A binder for this site on the sister chromatid cohesion protein PDS5 B-B, from Pancrustacea, faces a problem of mixed chemistry. The surface is largely helical, with hydrophobic side chains lying among acidic and basic ones, and covering the former risks stripping water from the latter. The binder here is a nanobody.

Target sequence: MGRGDNLTILYPPGCREVTEDVGPDELIRRLKTLAHTLQSMGQDDGAYQEYIPLAMHIADDFFLSYASRDVQLLIACCIADVLRVYAPEAPYKDPPQVKTIFMFLIKQLGGLKDPKDRH

Starting nanobody: QVQLVESGGGLVQAGGSLRLSCTASGRLPSDDLVAWFRQAPGKEREFLATVLASSGFTYYMDSVKGRFTISRDKGKNTVYLQMDSLKPEDTAVYYCTAVDLRNLILGYWGQGTQVTVSS

Predicted complex (target, then binder):
């Protein structure tokens, strides 16, 4: 399908675009801002519908398979906030996608066996 | 630092039920993943089910879906795993864990609770 159908992904005020063209250090900075912003969003009925394309975008395979641990954890934070904001309905409705997302979240638990600074 | 203690294991006949508890010694991370794993002798630790505390969304592996139910007590620092229709292959030590995705703080693995299902 052609170009005229491309959706522009709307970001909340203060958040910059996150794409595969952004270098790792800048991506981390942008994801930190996005995670902070998503954390501040409430669970108002019908609010934030304009950000559903962003929710789908951050769960893209590019982000879920990103090599950087810091990026993966920030993406996990963002996805957790998305699930909270849109509860009781998730924007992720395709069963294979839902499985991929939850296995990604669980991977964060399994890979964190060494609690270097548990005090 | 949150310490997690599993309890509720025991000996049960095939087809029976048990309810496991995972109790935190301090504040359980309210915005995080809480998950149940098990490990049978000579096997690797297996993920079973998780609940995302902030949204209430759950995910279950196929081996336990429909038989196990994870839940969280909103007023307490406890997560439950209700296990129904138990099979001898469910015999294992069961562990719970949590991770604070926001602060990237890892939960500890507890001692676990033994579940033995007799045929």
């Amino acid at each position: 399908m052609g170009r005229g159908d491309n959706l522009t992904i709307l970001y909340p005020p203060g958040c910059r675009e996150v794409t595969e063209d952004v270098g790792p250090d800048e991506l981390i900075r942008r994801l930190k801002t996005l995670a902070h912003t998503l954390q501040s969003m409430g669970q108002d009925d019908g609010a934030y519908q304009e950000y559903i394309p962003l929710a789908m975008h951050i769960a893209d395979d590019f982000f879920l398979s990103y090599a950087s641990r810091d990026v993966q954890l920030l993406i996990a934070c963002c996805i957790a906030d998305v699930l909270r904001v849109y509860a009781p309905e998730a924007p992720y409705k395709d069963p294979p996608q839902v499985k991929t997302i939850f296995m990604f979240l669980i991977k964060q638990l399994g890979g964190l066996k060494d609690p270097k600074d548990r005090h | 630092q949150v310490q997690l203690v599993e309890s509720g294991g025991g000996l049960v006949q095939a087809g029976g039920s048990l309810r496991l508890s995972c109790t935190a010694s301090g504040r359980l991370p309210s915005d995080d993943l809480v998950a149940w794993f098990r490990q049978a002798p000579g096997k690797e630790r297996e993920f079973l089910a998780t609940v995302l505390a902030s949204s209430g969304f759950t995910y279950y592996m196929d081996s336990v879906k429909g038989r196990f139910t994870i839940s969280r007590d909103k007023g307490k620092n406890t997560v439950y795993l209700q296990m129904d229709s138990l099979k001898p292959e469910d015999t294992a030590v069961y562990y719970c864990t949590a991770v604070d995705l926001r602060n990237l703080i890892l939960g500890y693995w507890g001692q676990g609770t033994q579940v033995t299902v007799s045929s």

All structures and outcomes are computed predictions, with no affinity measurements behind them. Numbering is sequential along each chain and follows no antibody scheme. Three-letter names denote target residues unless assigned to the binder. Each trial mutates the best design so far, the baseline, and is carried forward only if it improves on it.

The first trial changes tyrosine 59 to aspartate in CDR2 and, in CDR3, arginine 102 to lysine, leucine 104 to tryptophan and leucine 106 to glycine. The tyrosine lies against Val98, Lys99 and Phe102, the arginine pairs with Asp81, and the leucines touch Leu73 and Leu112, respectively. Predicted binding decreases. The pose shifts, and although the tryptophan hydrogen-bonds to Cys77 and Asp81, the tyrosine's packing and the salt bridge disappear, probably outweighing that gain.

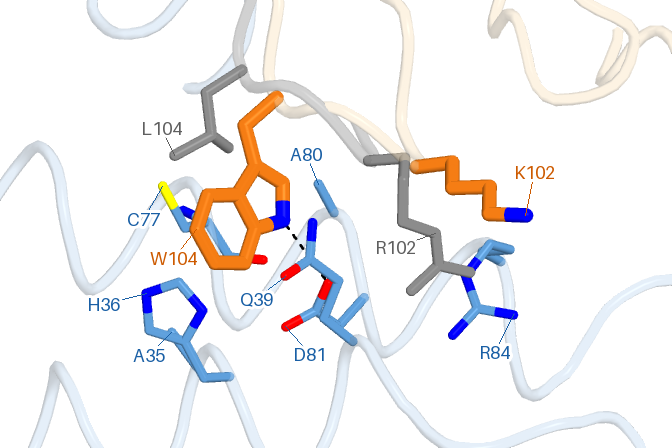
Leucine 104 to tryptophan and arginine 102 to lysine near Gln39, Cys77 and Asp81, overlaid in the new pose, with old side chains gray, new ones orange and target residues blue. These views use one predicted model apiece and draw its polar contacts as dashes; the text counts only contacts that most of the models share.

The second trial combines leucine 33 to glutamate (CDR1), threonine 50 to serine (CDR2), arginine 102 to tyrosine and leucine 104 to valine. The binder's Leu33 covers Leu105 and Leu109, its Thr50 meets Phe102 and Ile106, and the other two engage Asp81 and Leu73. With these mutations, the modelled grip is far worse. No reliable pose emerges; burying a charge among leucines and losing the salt bridge are both plausible causes.

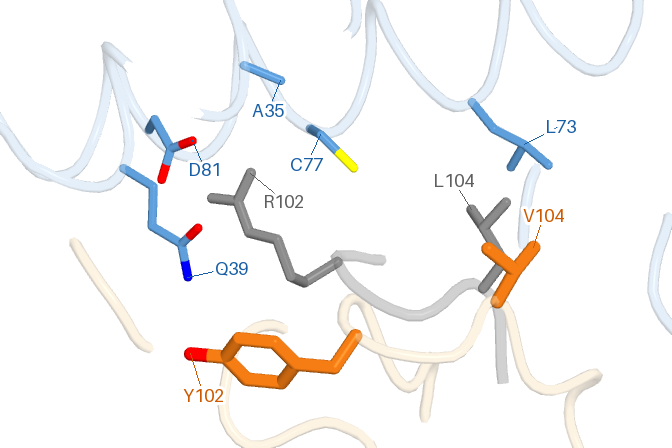
Arginine 102 to tyrosine and leucine 104 to valine, placed on the earlier pose near Leu73 and Asp81.

Next comes leucine 52 to threonine, at a CDR2 position resting on Leu83. Grafting it onto the baseline greatly loosens the predicted grip. The complex cannot be placed with confidence, suggesting that a shorter, more polar side chain serves this hydrophobic spot poorly.

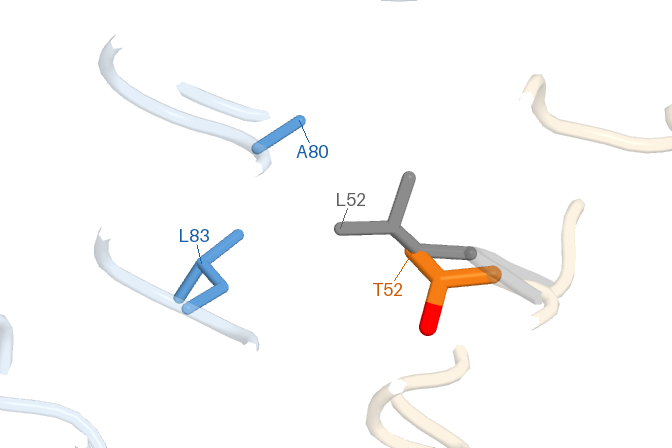
Leucine 52 to threonine, placed on the earlier pose beside Ala80 and Leu83.

Arginine 102 to asparagine replaces the residue that lies along Gln39 and pairs with Asp81. Put simply, the binder is predicted to stick far less tightly. Its placement becomes uncertain, presumably because asparagine has neither the reach nor the charge for that pairing.

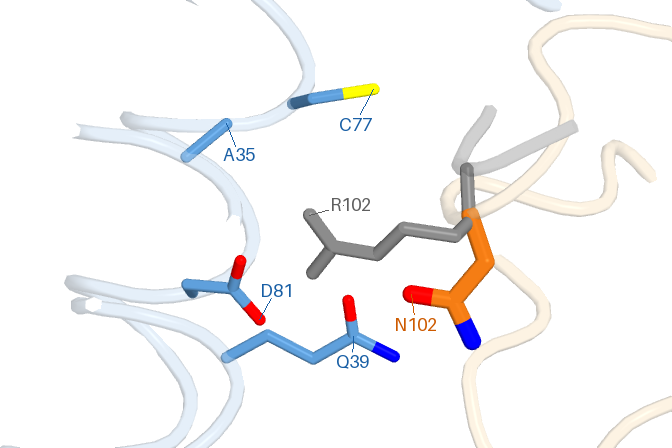
Arginine 102 to asparagine, with Gln39 and Asp81.

The fifth trial changes aspartate 32 to glutamine, serine 54 to glycine, serine 55 to alanine and phenylalanine 57 to isoleucine. The aspartate has no stable contact, the serines touch Arg84 and Leu83, respectively, and the ring spans Leu83, Ala87, Pro88 and Ala90. Computed affinity is far lower. Without a dependable pose, no single mutation can be blamed.

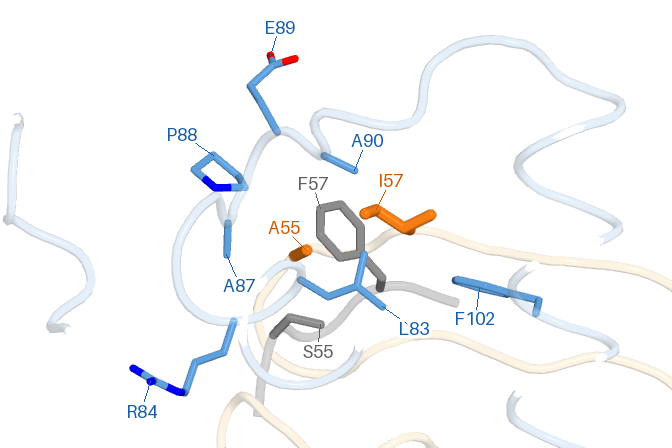
Phenylalanine 57 to isoleucine and serine 55 to alanine, with Leu83, Arg84 and Pro88.

Leucine 106 to glutamate puts a charge where the binder touches Leu112. The variant is predicted to bind far more strongly, and becomes the baseline. The glutamate makes no lasting contact in this model, while the binder's Leu101 gains Gln108. The contacts hardly explain so large a gain, though an acid may suit the nearby Lys113 and Arg118.

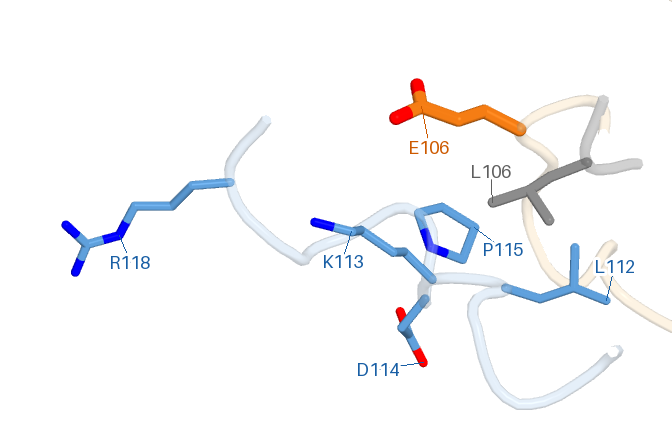
Leucine 106 to glutamate, with Leu112, Lys113 and Arg118.

Leucine 52 to phenylalanine enlarges a side chain now touching Ala80 and Leu83. Predicted binding decreases sharply. The ring keeps both partners, but the pose shifts, CDR2 loses contacts with Arg84 and Ala87, and the binder's Arg102 approaches the like charge of Arg84. Given the threonine result, this position apparently needs the right shape as well as hydrophobicity.

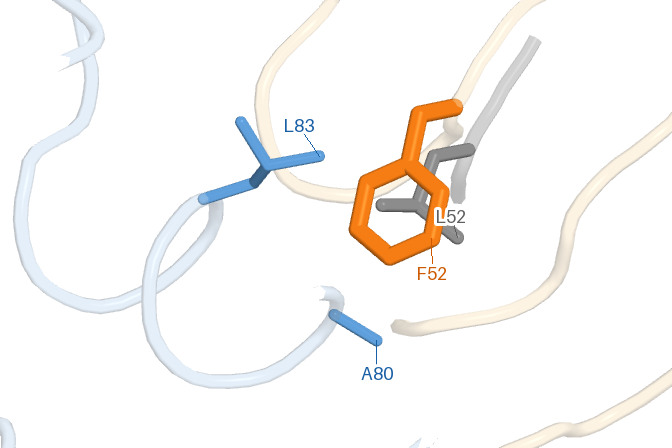
Leucine 52 to phenylalanine, with Ala80 and Leu83.

The eighth trial combines aspartate 31 to serine, valine 99 to isoleucine, leucine 101 to phenylalanine and leucine 104 to aspartate. The original aspartate sits near the similarly charged Asp81; the others touch Leu109, Gln108 and Leu73, respectively. The modelled grip improves, and all four enter the baseline. Serine removes the repulsion, isoleucine adds Gln108, phenylalanine spreads over Ala76, Ala80, Leu105 and Gln108, and the new aspartate pairs with Arg69. Each could contribute, but none is isolated.

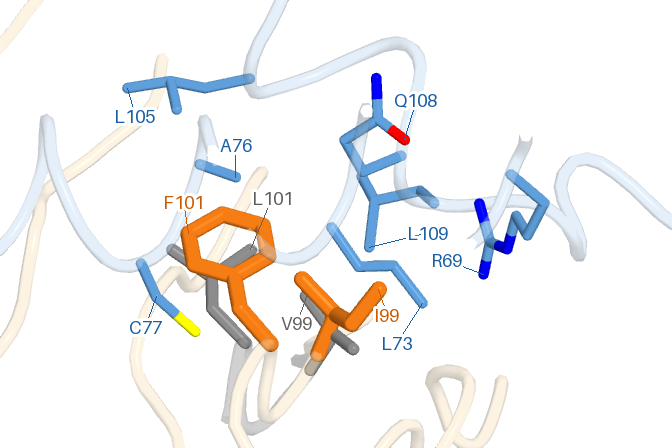
Leucine 101 to phenylalanine and valine 99 to isoleucine, with Ala76, Leu105, Gln108 and Leu109.

The ninth trial changes serine 55 to glycine, tyrosine 59 to serine, phenylalanine 101 to alanine and arginine 102 to threonine. These residues cover, in turn, Leu83 and Arg84, the helix around Phe102, the Ala76 patch, and Gln39 and Asp81. The predicted grip loosens greatly. In a shifted pose, positions 55 and 102 disengage, 59 keeps only Val98 and 101 only Ala80, so too much packing is probably lost along with the salt bridge.

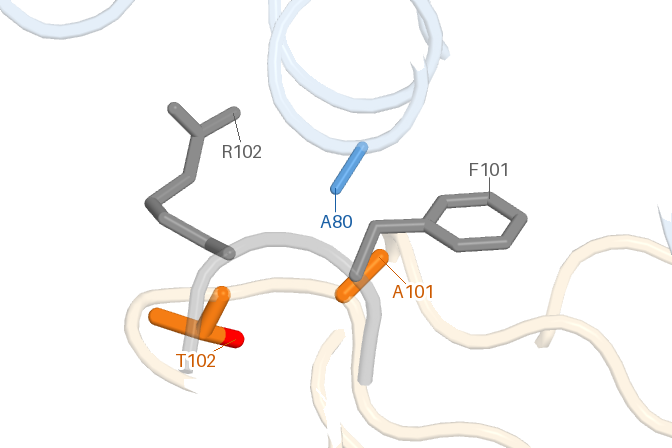
Phenylalanine 101 to alanine and arginine 102 to threonine, overlaid in the new pose with Ala80.

Serine 55 to alanine, alone, removes a hydroxyl beside Leu83 and Arg84. The binder is expected to stick less tightly. Alanine only grazes them, and the binder's Leu52 loses Phe102 and Leu105, hinting that serine helps seat the loop.

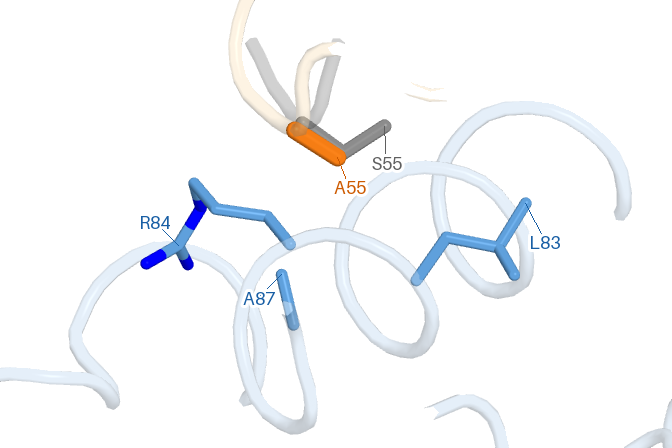
Serine 55 to alanine, with Leu83, Arg84 and Ala87.

The next trial joins serine 54 to glycine, phenylalanine 57 to leucine, phenylalanine 101 to leucine and glycine 107 to alanine. The serine touches Arg84, the rings cover the Pro88 loop and the Ala76 patch, and the glycine has no regular partner. Computed affinity is lower. Position 57 retains only Leu83, and 101 loses Ala80 and Leu105, so reduced hydrophobic coverage is a likely cause.

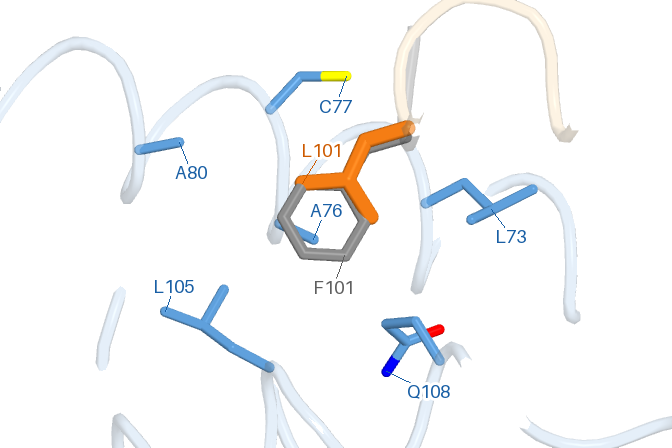
Phenylalanine 101 to leucine, with Ala76, Ala80, Leu105 and Gln108.

Serine 54 to glycine, by itself, removes a side chain lying on Arg84. The variant seems, in the model, to bind about as strongly as the baseline, which stays. Glycine merely brushes Arg84 and Gln43, so the serine's contact appears dispensable.

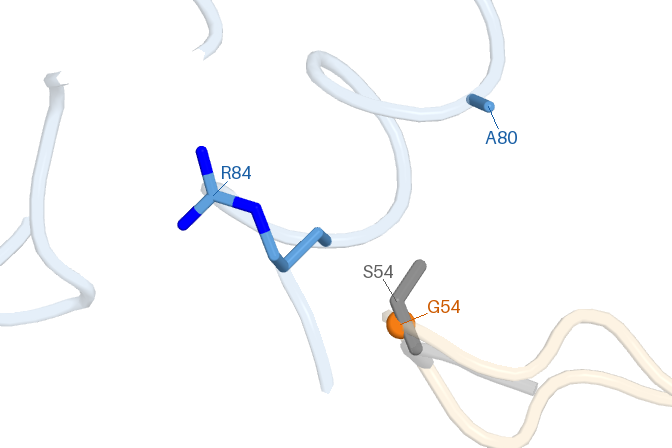
Serine 54 to glycine, with Ala80 and Arg84.

The thirteenth trial changes threonine 50 to tryptophan, leucine 52 to isoleucine, threonine 97 to asparagine (CDR3) and glutamate 106 to arginine. The first two share Phe102, the third touches Leu109, and the glutamate by now forms salt bridges with Arg69 and Lys113. Predicted binding decreases. Tryptophan gains a hydrogen bond to the Phe102 backbone, but isoleucine loses Phe102 and Leu105, and arginine faces the positive Arg69. The charge reversal is a plausible, unproven cause.

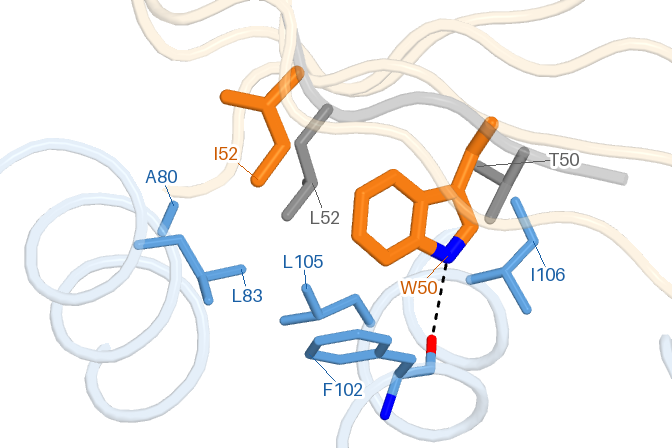
Threonine 50 to tryptophan and leucine 52 to isoleucine, with Leu83, Phe102 and Leu105.

Phenylalanine 57 to serine removes the ring from Leu83, Ala87, Pro88 and Ala90. The modelled grip is about the same. Serine scarcely reaches the target, so those contacts apparently contribute little. This points toward position 101 in the earlier trial that replaced both rings with leucine.

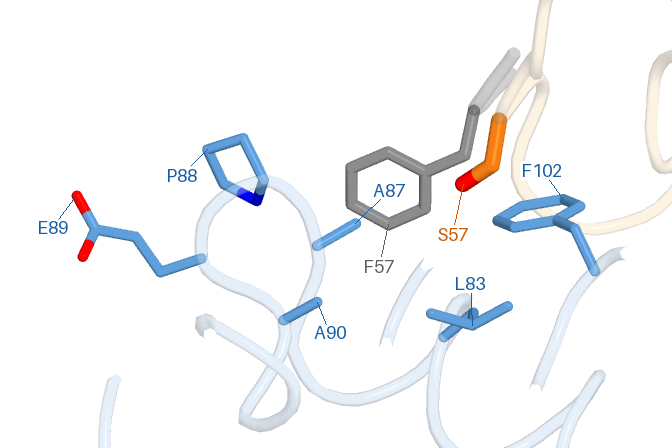
Phenylalanine 57 to serine, with Leu83, Ala87, Pro88 and Ala90.

Alanine 35 to phenylalanine enlarges a CDR1 residue just within reach of Ile106 and Leu109. Grafting it onto the baseline greatly loosens the predicted grip. The ring meets Ile106, but the pose shifts and the binder's Leu33 loses Leu105 and Ile106, suggesting there is no room for it.

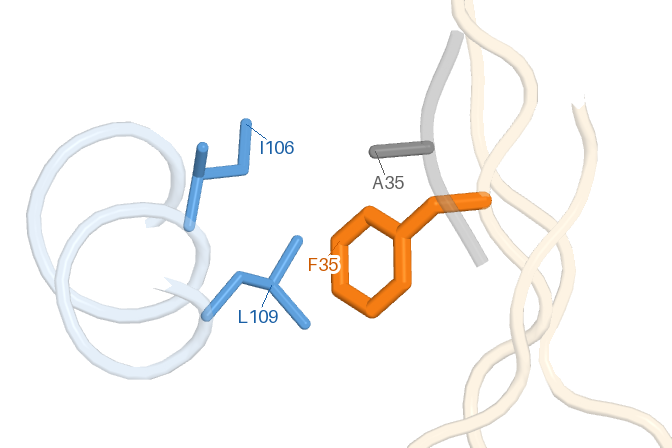
Alanine 35 to phenylalanine, with Ile106 and Leu109.

Isoleucine 105 to glycine removes a CDR3 side chain without a consistent target contact. The binder is predicted to stick much as before. Glycine skims Arg69, Leu73 and Leu112, and the isoleucine probably has little interface role.

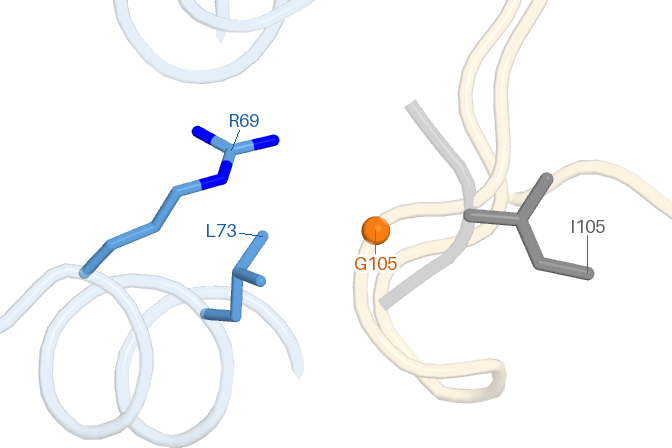
Isoleucine 105 to glycine, overlaid in the new pose with Arg69 and Leu73.

The seventeenth trial combines leucine 52 to aspartate, serine 54 to glycine, serine 55 to arginine and isoleucine 99 to proline. The leucine contacts Leu83, Phe102 and Leu105, the serines share Arg84, and the isoleucine covers Gln108 and Leu109. Computed affinity is far lower. The pose moves, arginine hydrogen-bonds to the Tyr92 backbone, proline keeps only Leu109 and aspartate only Phe102. A charge in this hydrophobic niche is likely costly.

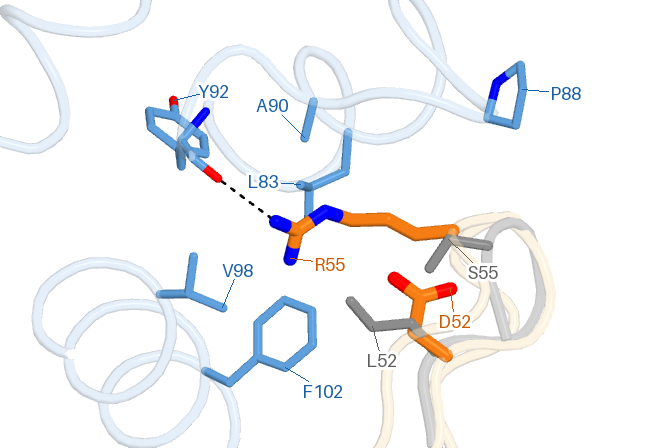
Serine 55 to arginine and leucine 52 to aspartate, overlaid in the new pose with Leu83, Tyr92 and Phe102.

Another trial changes leucine 33 to methionine, serine 55 to proline, alanine 98 to leucine and phenylalanine 101 to asparagine. The leucine and ring flank Leu105, the serine meets Leu83 and Arg84, and the alanine brushes Leu109. The variant is predicted to bind far less strongly. No trustworthy pose results; lost hydrophobic packing or loop distortion could be responsible.

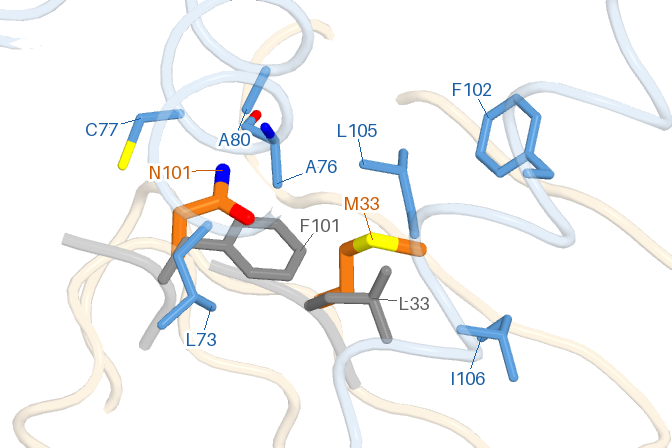
Phenylalanine 101 to asparagine and leucine 33 to methionine, placed on the earlier pose with Ala76, Leu105 and Ile106.

Glycine 107 to alanine adds a methyl group at a CDR3 position with no persistent contact. Predicted binding is essentially unchanged. Alanine just grazes Leu109, and the position seems to tolerate the addition.

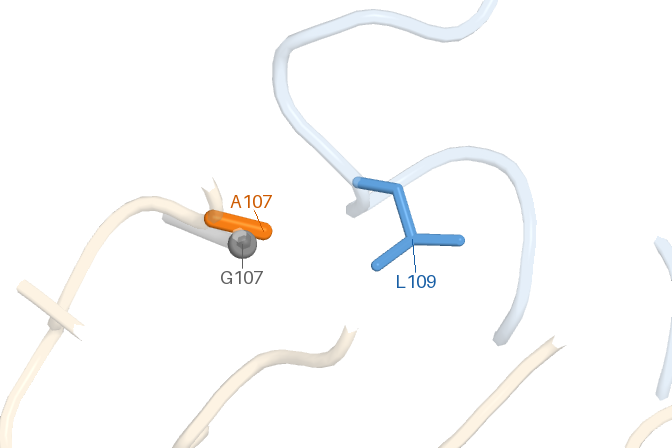
Glycine 107 to alanine, with Leu109.

The best design is the baseline from the eighth trial, carrying leucine 106 to glutamate, aspartate 31 to serine, valine 99 to isoleucine, leucine 101 to phenylalanine and leucine 104 to aspartate. It is predicted to bind far better than the start, with a confidently modelled interface.

Final nanobody: QVQLVESGGGLVQAGGSLRLSCTASGRLPSSDLVAWFRQAPGKEREFLATVLASSGFTYYMDSVKGRFTISRDKGKNTVYLQMDSLKPEDTAVYYCTAIDFRNDIEGYWGQGTQVTVSS

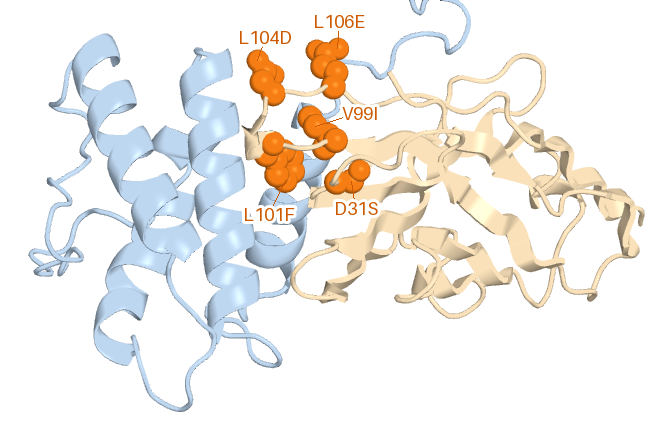
The whole final complex, with the target pale blue, the binder pale orange and the mutated side chains as orange spheres.

The predictions favor a closely fitted hydrophobic core bordered by complementary charges. The binder's Leu52 best suits the niche among the target's Leu83, Phe102 and Leu105, and its Arg102 supplies a long positive side chain for the target's Asp81. Glutamate at binder position 106 suits the basic edge formed by Arg69 and Lys113, and serine is preferred to alanine at 55. The binder's Leu33, Tyr59, Ile99 and Phe101 for packing, and Asp104 for pairing with Arg69, are supported only by combined mutations. Positions 54, 57, 105 and 107 each tolerate the small residue tried there. The predictions argue against bulk at 35, aromatic or polar replacements at 52, losing the arginine at 102 and, less certainly, a positive charge at 106.